# Fitting a nanobody to a GntR family regulator

A leucine at the end of a helix offers a binder both a greasy side chain to cover and a backbone to hydrogen-bond with. It belongs to our target, a GntR family transcriptional regulator from Micrococcales.

Target sequence: MSTQISVDLEAATAPYEQIRSQIAALINLGELAPGNRLPTVRALATDLGVAAGTVARAYKELEAEGLISSRRRAGTVVSERPGSADT

Starting nanobody: QVQLVESGGGLVQAGGSLRLSCAASGSISSIDAMGWYRQAPGKERELVAAIMLDFGSAYYADSVKGRFTISRDNAKNTVYLQMNSLKPEDTAVYYCAADDYPYYTVYWGQGTQVTVSS

Computed backbone of the complex, before any changes:
């Protein structure tokens, strides 16, 4: 995960939105498939050099969009996308 | 309705370079990322590189890191793939792709052949 996305702290786009949008794009482009695990919030925050709350906000927004799910046994995983389960 | 127009493919010797271009047009206001896939004969299509149009962060497959560079133009509707130190295993059809967020639609170009000879 940490080698798949990056944060530019000097860009105008807020760090949480950079994290959210890169993960969303990798999911939609198929690099992250349903059932793939994401790092914990703390692990990704350490790897990217940002506050844990920044990653937590990105994960919360991705979950609200239906792209990821937090499951106690599986951690945070990529959700089934609309249409992908129908065929 | 997004159209992707690719150019720059061809035949090149190992160690050489090519530059691919992809221009997006149409209803592009919701395109947040663009990138390149490739598919070699007998292999699955793989994402090679992608770039976030708003802030320029890039993704690269491990197989091309350090050799390929994705970039975007100032208008954020054209992306380029600079392919250096090409190897025969880079031979594939290269497809431009655009990610339409939040609609979860991926648009594809028609592909351009890249052939790397030894």
């Amino acid at each position: 995960m940490s080698t798949q996305i990056s944060v530019d702290l000097e860009a105008a786009t807020a760090p949480y939105e950079q994290i959210r949008s890169q993960i969303a794009a990798l999911i939609n482009l198929g690099e992250l498939a349903p059932g793939n695990r994401l790092p914990t919030v703390r692990a990704l925050a350490t790897d990217l050099g940002v506050a844990a709350g920044t990653v937590a906000r990105a994960y919360k927004e991705l979950e609200a969009e239906g792209l990821i799910s937090s499951r106690r046994r599986a951690g945070t995983v990529v959700s089934e996308r609309p249409g992908s389960a129908d065929t | 309705q997004v159209q992707l127009v690719e150019s720059g493919g061809g035949l090149v010797q190992a160690g050489g370079s090519l530059r691919l271009s992809c221009a997006a047009s149409g209803s592009i206001s919701s395109i947040d990322a663009m990138g390149w896939y490739r598919q070699a004969p007998g292999k699955e299509r793989e994402l090679v590189a992608a770039i976030m149009l708003d802030f320029g962060s890039a993704y690269y497959a491990d197989s091309v890191k350090g050799r390929f560079t994705i970039s975007r133009d100032n208008a954020k509707n054209t992306v380029y793939l600079q392919m250096n130190s090409l190897k025969p295993e880079d031979t594939a059809v290269y497809y431009c792709a655009a990610d339409d967020y939040p609609y979860y639609t991926v648009y594809w170009g028609q592909g351009t052949q890249v052939t790397v000879s030894s």

All structures and binding effects here are computed, and only experiments could confirm them. Numbering runs sequentially along each chain, without an antibody scheme.

That leucine, target Leu29, initially meets the binder's framework Tyr37 and its CDR3 residues Asp99 and Val106. The CDR3 loop also reaches target Arg20 and Glu65, while CDR2 lies around target Gln22. A script chooses each variant's mutations and applies them to the incumbent, the best binder so far.

## Variant 1

Q: True or false: Ser57Thr + Tyr101Glu strengthens predicted binding.

A: False; predicted binding is far weaker. In the incumbent, Ser57 hydrogen-bonds to target Ser6, while Tyr101 packs against and hydrogen-bonds to target Arg20 and Glu65. The variant has no reliable pose. A negative charge near target Glu65 may be unwelcome, though either mutation could be responsible.

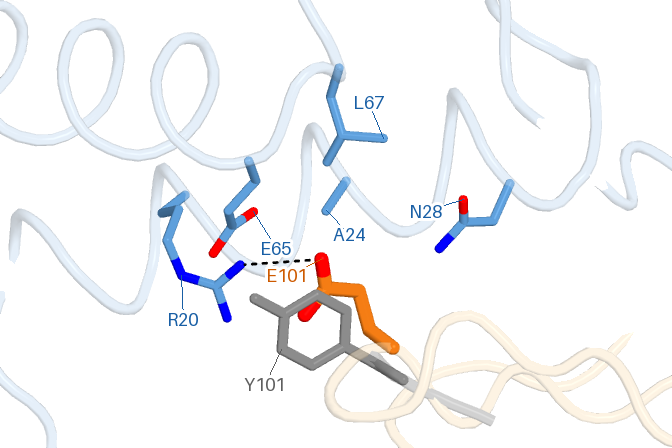
Tyr101Glu near target Arg20 and Glu65, with the old side chain gray, the new one orange and target residues blue. Here and below, any dashes link polar atoms that lie close in one sampled model; only those that persist from model to model count as bonds in the text.

## Variant 2

Q: Would dropping Asp54Ala + Tyr101Asp from the panel mean missing a better binder?

A: No; expected binding falls steeply. Binder Asp54 only grazes target Thr13, so suspicion falls on again replacing the well-connected Tyr101 with an acid. Without a dependable pose, that remains an inference.

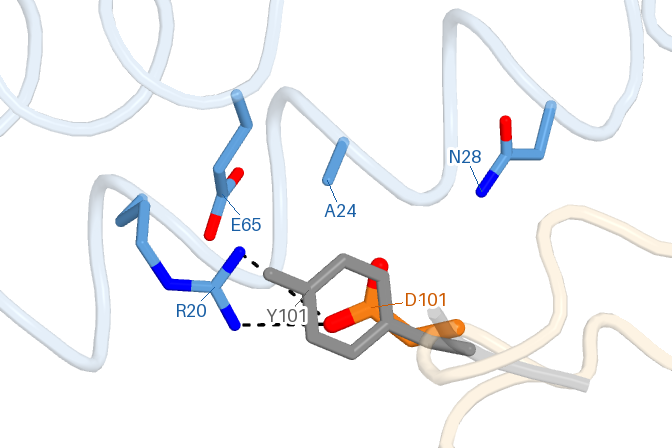
Tyr101Asp beside target Arg20, Asn28 and Glu65.

## Variant 3

Q: Is Tyr101His + Tyr104Gln predicted to strengthen or weaken binding?

A: It is predicted to strengthen it, and becomes the incumbent. His101 keeps the hydrogen bond to target Glu65 and trades contact with Arg20 for a bond to Asn28. Binder Tyr104 rested on target Asn28 and Leu67; Gln104 instead bonds to target Arg81. The new polar contacts may outweigh the lost packing.

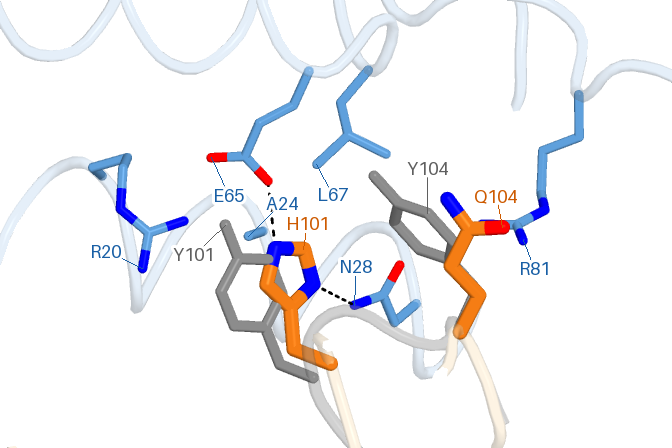
Tyr101His + Tyr104Gln among target Asn28, Glu65 and Arg81.

## Variant 4

Q: Say we introduce Met52Gly + Phe55Gln. Gain, loss or no real change?

A: A large predicted loss, with no trustworthy pose. In the incumbent's CDR2, Met52 covers target Ser21, Gln22 and Ala25, and Phe55 covers target Thr13, Gln18 and Gln22. Glycine has no side chain and glutamine no ring, so much of that packing probably disappears.

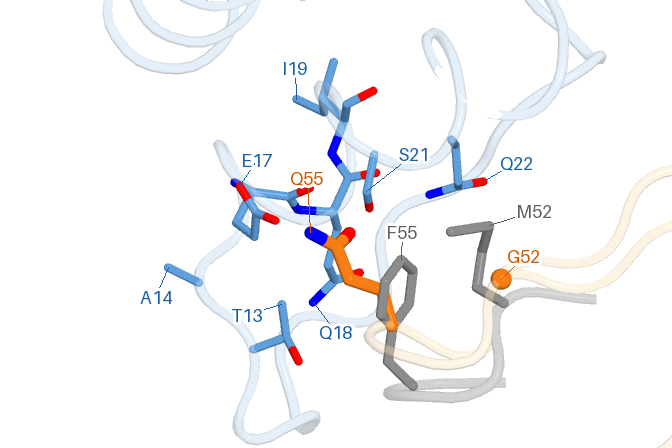
Met52Gly + Phe55Gln overlaid on the earlier pose, near target Thr13, Gln18 and Gln22.

## Variant 5

Q: True or false: Phe55His + His101Met improves modelled binding.

A: False; modelled binding drops sharply and the pose is uncertain. Histidine puts a more polar ring where Phe55 meets target Gln18 and Gln22. Methionine is poorly equipped to replace His101's hydrogen bonds to target Asn28 and Glu65. Either could be costly.

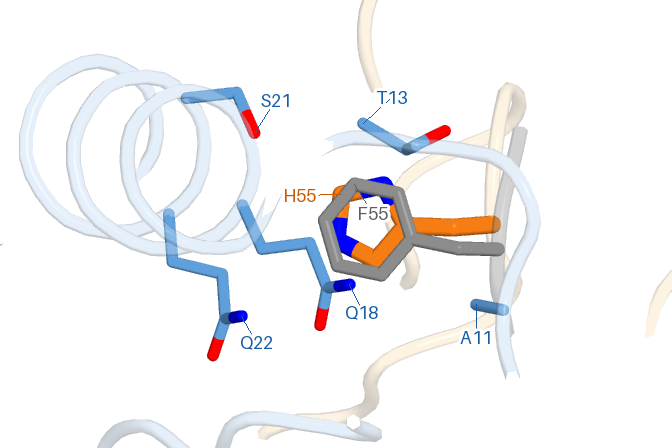
Phe55His beside target Thr13, Gln18 and Gln22.

## Variant 6

Q: Would skipping Met52Leu + Tyr59Asn cost us a better binder?

A: No; computed binding is much worse, with no convincing placement. The incumbent's Tyr59 lies against target Gln4, Leu26 and Glu31, hydrogen-bonding to the last. Asparagine is probably too short for that span, and branched leucine may fit the helix less well than flexible Met52.

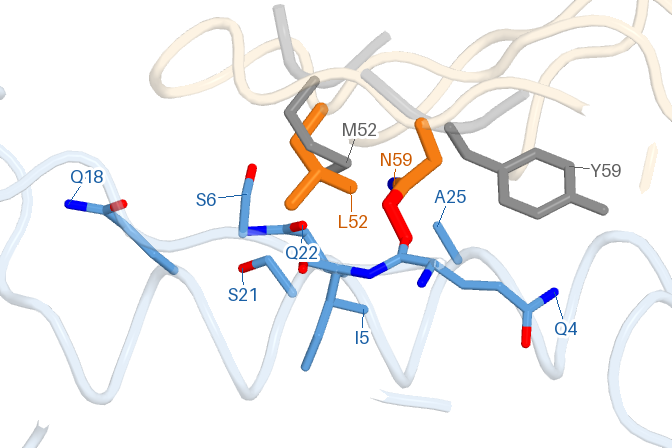
Met52Leu + Tyr59Asn near target Gln4, Gln22 and Ala25.

## Variant 7

Q: Should Ala50Ser + Asp99Ser strengthen or weaken binding?

A: It is predicted to weaken it. Binder position 50 only brushes target Leu29 either way. Ser99 retains aspartate's hydrogen bond to target Asn28 and packing against Leu29, but stops packing against Asn28. Elsewhere, binder His101 switches a bond from target Asn28 to Arg20, and binder Gln104 loses its bond to target Arg81.

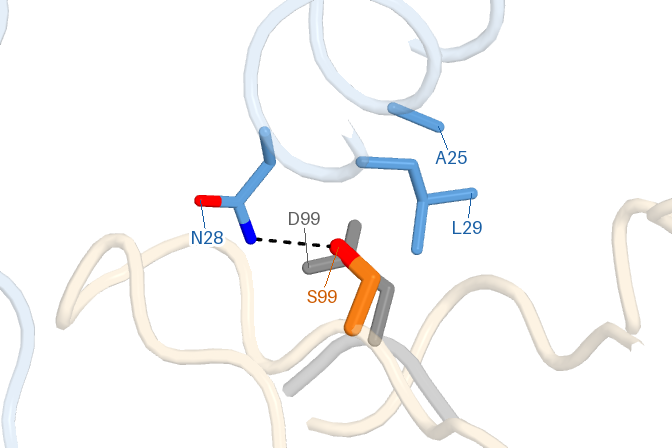
Asp99Ser beside target Ala25, Asn28 and Leu29.

## Variant 8

Q: Suppose we make Asp54Glu + Phe55Arg. Gain, loss or no real change?

A: A heavy predicted loss, leaving no reliable pose. Binder Asp54 hardly reaches the target, so the likelier cause is exchanging Phe55's flat ring, set against target Thr13, Gln18 and Gln22, for a flexible, charged chain.

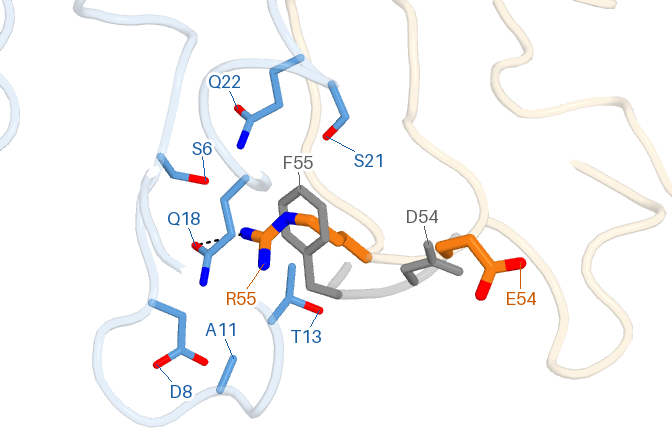
Asp54Glu + Phe55Arg near target Asp8, Thr13 and Gln18.

## Variant 9

Q: True or false: Met52Tyr + Val106Tyr tightens predicted binding.

A: False; the prediction is far worse and the placement unresolved. The incumbent's Met52 already sits against the target helix, and its Val106 against target Leu29. Bulky rings may overcrowd either spot.

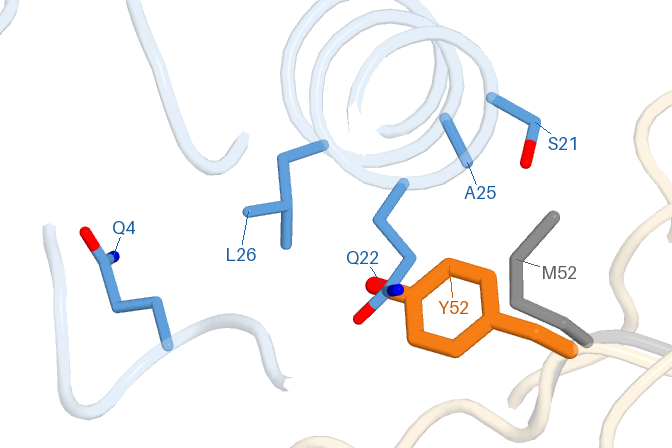
Met52Tyr beside target Ser21, Gln22 and Ala25.

## Variant 10

Q: Would leaving out Gln104Tyr + Thr105Pro mean overlooking a better binder?

A: No; expected binding declines greatly, with no credible pose. The incumbent's Gln104 bonds to target Arg81, while its Thr105 makes no lasting contact. Proline restricts the backbone and could reshape CDR3, but this pair cannot separate the two effects.

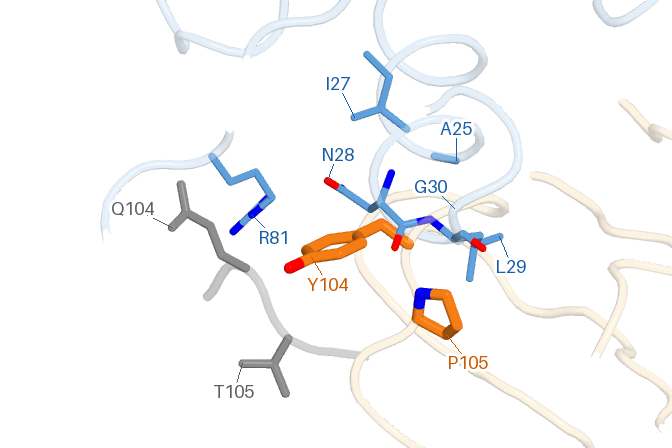
Gln104Tyr + Thr105Pro overlaid on the earlier pose, near target Asn28, Leu29 and Arg81.

## Variant 11

Q: Is Ser57Gln + His101Tyr expected to strengthen or weaken binding?

A: It is expected to weaken it severely. In this incumbent, Ser57 skims target Ser6, Gln18 and Gln22, and His101 bonds to target Asn28 and Glu65. The variant's pose is uncertain. Since the starting design accommodates Tyr101, crowding by Gln57 is a plausible cause.

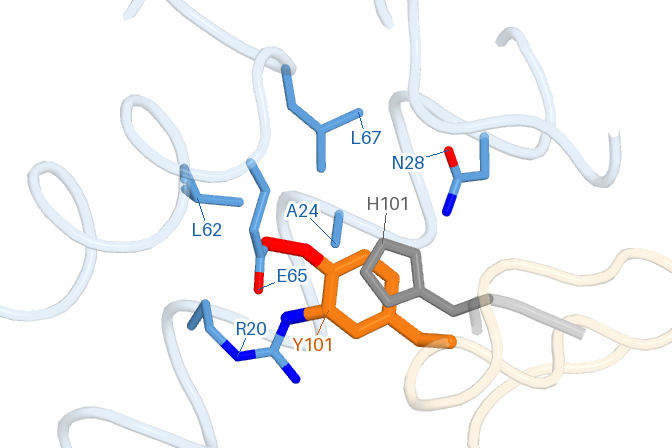
His101Tyr beside target Arg20, Asn28 and Glu65.

## Variant 12

Q: Say we build in Asp99Leu + His101Tyr. Gain, loss or no real change?

A: A predicted gain, and a new incumbent. Leu99 gives up aspartate's hydrogen bond to target Asn28 and packs against Ala25 and Asn28, plausibly because this uncharged patch suits a nonpolar group. Tyr101 bonds to target Arg20 and Glu65, where histidine reached Asn28 and Glu65. Binder Gln104 leaves target Arg81 to rest on Asn28.

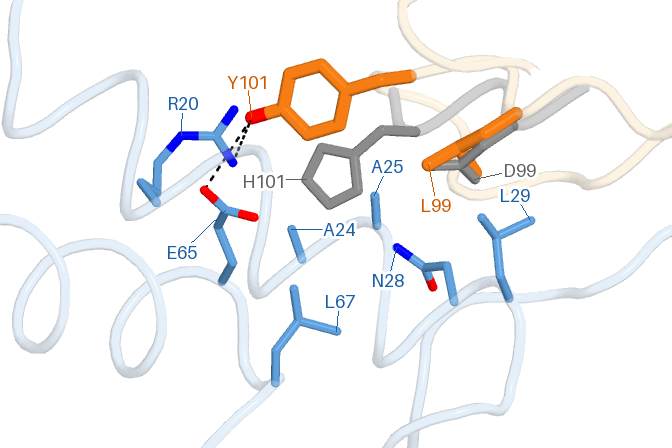
Asp99Leu + His101Tyr among target Arg20, Ala25, Asn28 and Glu65.

## Variant 13

Q: True or false: Leu99Tyr + Tyr103Glu strengthens computed binding.

A: False; computed binding weakens. Tyr99 reaches further than leucine, covering target Ala24, Ala25, Asn28 and Leu29 and bonding to Asn28. Binder position 103 has no stable contact before or after. Losses elsewhere may outweigh the additions: binder Leu47 and Gln104 stop packing against target Leu29 and Asn28, respectively, and binder Tyr101 loses its bond to target Arg20.

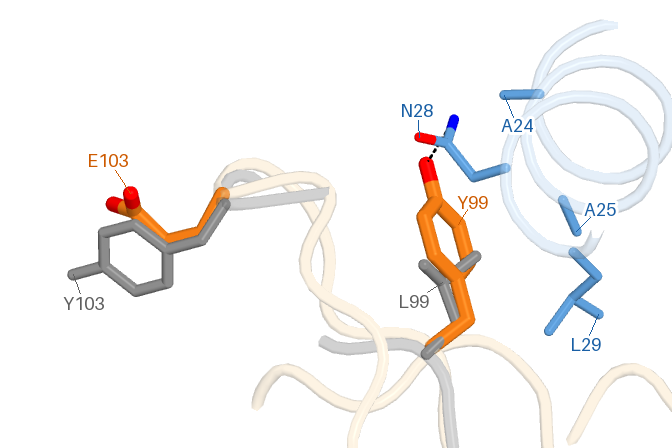
Leu99Tyr + Tyr103Glu with target Ala24, Ala25, Asn28 and Leu29.

## Variant 14

Q: Would dropping Gln104Tyr + Tyr107Phe mean missing a better binder?

A: Yes; predicted binding improves, making this the incumbent. Where glutamine leaned on target Asn28, Tyr104 spans target Ala24, Asn28, Glu65 and Leu67. It also takes over the hydrogen bonds to target Arg20 and Glu65 from binder Tyr101, while binder Val106 stops packing against target Leu29.

Tyr107 only grazed target Asp86, and Phe107 has no steady partner. The contacts thus point to Tyr104, although neither mutation is tested alone.

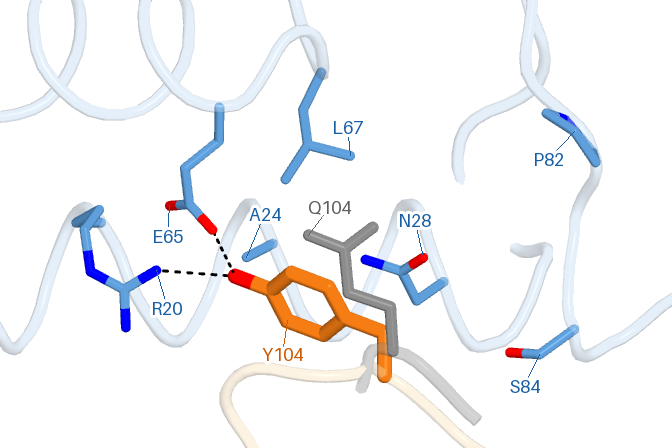
Gln104Tyr among target Arg20, Asn28, Glu65 and Leu67.

## Variant 15

Q: Is Tyr101Gln + Tyr104Thr predicted to strengthen or weaken binding?

A: It is predicted to weaken it greatly. Gln101 leaves tyrosine's place against target Arg20, rests on Ala24, and bonds to Asn28 and the backbone of Ser21 and Ala25. Thr104 merely brushes target Asn28 and Ser84. The new bonds apparently cannot replace the two rings' contacts around target Arg20 and Glu65.

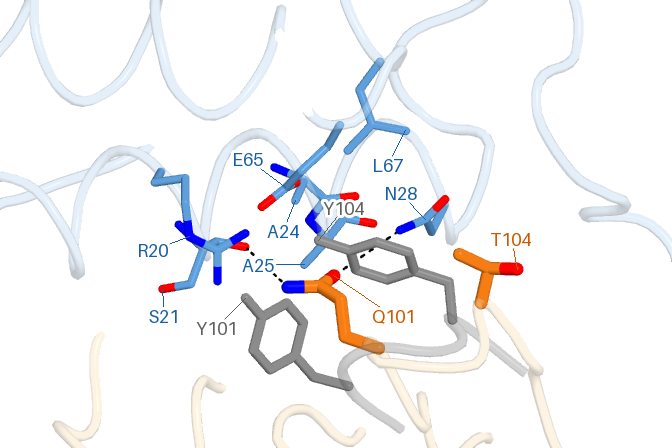
Tyr101Gln + Tyr104Thr near target Arg20, Ser21, Ala25 and Asn28.

## Variant 16

Q: Suppose we try Ser57Ala + Tyr101Phe. Gain, loss or no real change?

A: A large computed loss. Each mutation removes a hydroxyl, and either could matter. Ala57 loses the bond to target Ser6 and settles against Gln22, while Phe101 shifts from target Arg20 to Ala24. Binder Tyr104 also loses its packing against target Glu65.

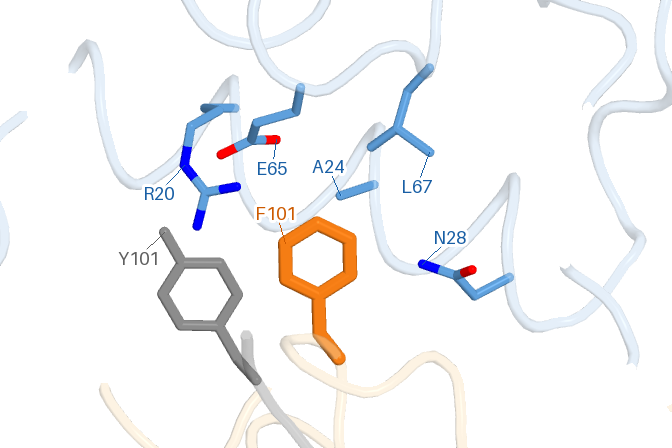
Tyr101Phe beside target Arg20, Ala24 and Glu65.

## Variant 17

Q: True or false: Ser57Asp + Leu99Ile improves predicted binding.

A: False; predicted binding is much poorer, with no dependable pose. Aspartate adds charge where Ser57 bonds to target Ser6. Isoleucine branches nearer the backbone than Leu99, which fits against target Ala25, Asn28 and Leu29. Charge, shape or both may be at fault.

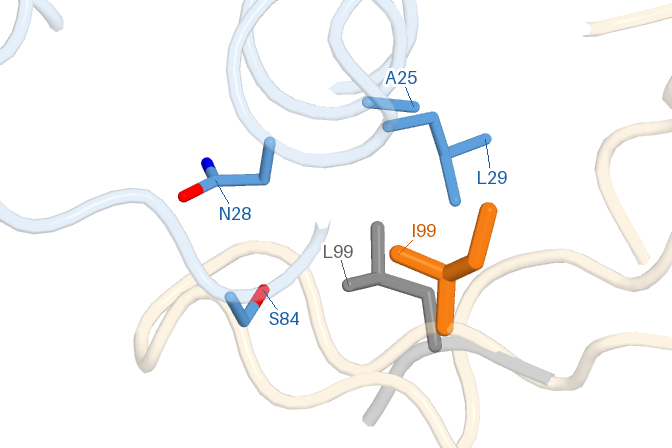
Leu99Ile overlaid on the earlier pose, beside target Ala25, Asn28 and Leu29.

## Variant 18

Q: Would passing over Tyr101His + Thr105Pro cost us a better binder?

A: No; modelled binding is far worse and the pose unresolved. The incumbent's Tyr101 rests on target Arg20, while its Thr105 lacks a steady contact. His101 features in an earlier gain, whereas both Pro105 variants fare badly, suggesting a distorted loop.

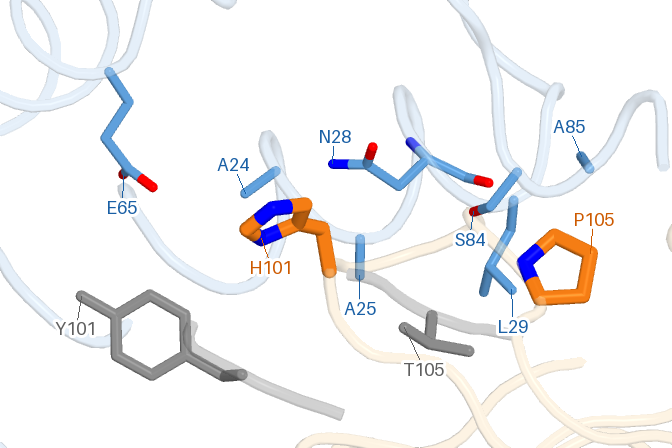
Tyr101His + Thr105Pro overlaid on the earlier pose, near target Ala24, Asn28 and Glu65.

## What this target wants

The best design is variant 14: QVQLVESGGGLVQAGGSLRLSCAASGSISSIDAMGWYRQAPGKERELVAAIMLDFGSAYYADSVKGRFTISRDNAKNTVYLQMNSLKPEDTAVYYCAALDYPYYTVFWGQGTQVTVSS

It is predicted to bind far better than the start, with a confidently modelled interface. Because binder positions 101 and 104 both return to tyrosine, the net change is just Asp99Leu + Tyr107Phe.

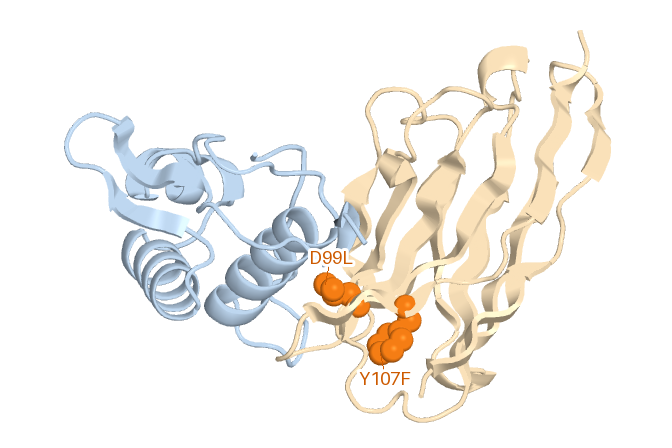
The final complex, with the target pale blue, the binder pale orange and the side chains changed by Asp99Leu + Tyr107Phe as orange spheres.

In CDR3, the predictions favor nonpolar Leu99 against target Ala25, Asn28 and Leu29, with framework Tyr37 and Leu47 also covering that target leucine. They favor tyrosines at 101 and 104, the first resting on target Arg20 and the second packing broadly while bonding to target Arg20 and Glu65.

In CDR2, they favor keeping flexible Met52 and aromatic Phe55 against the helix, small polar Ser57 by target Ser6, and Tyr59 reaching target Glu31.

Because mutations always come in pairs, individual blame is tentative. Still, the predictions argue against acids at binder position 101, proline at 105, and replacing those CDR2 contact residues, even with close chemical relatives.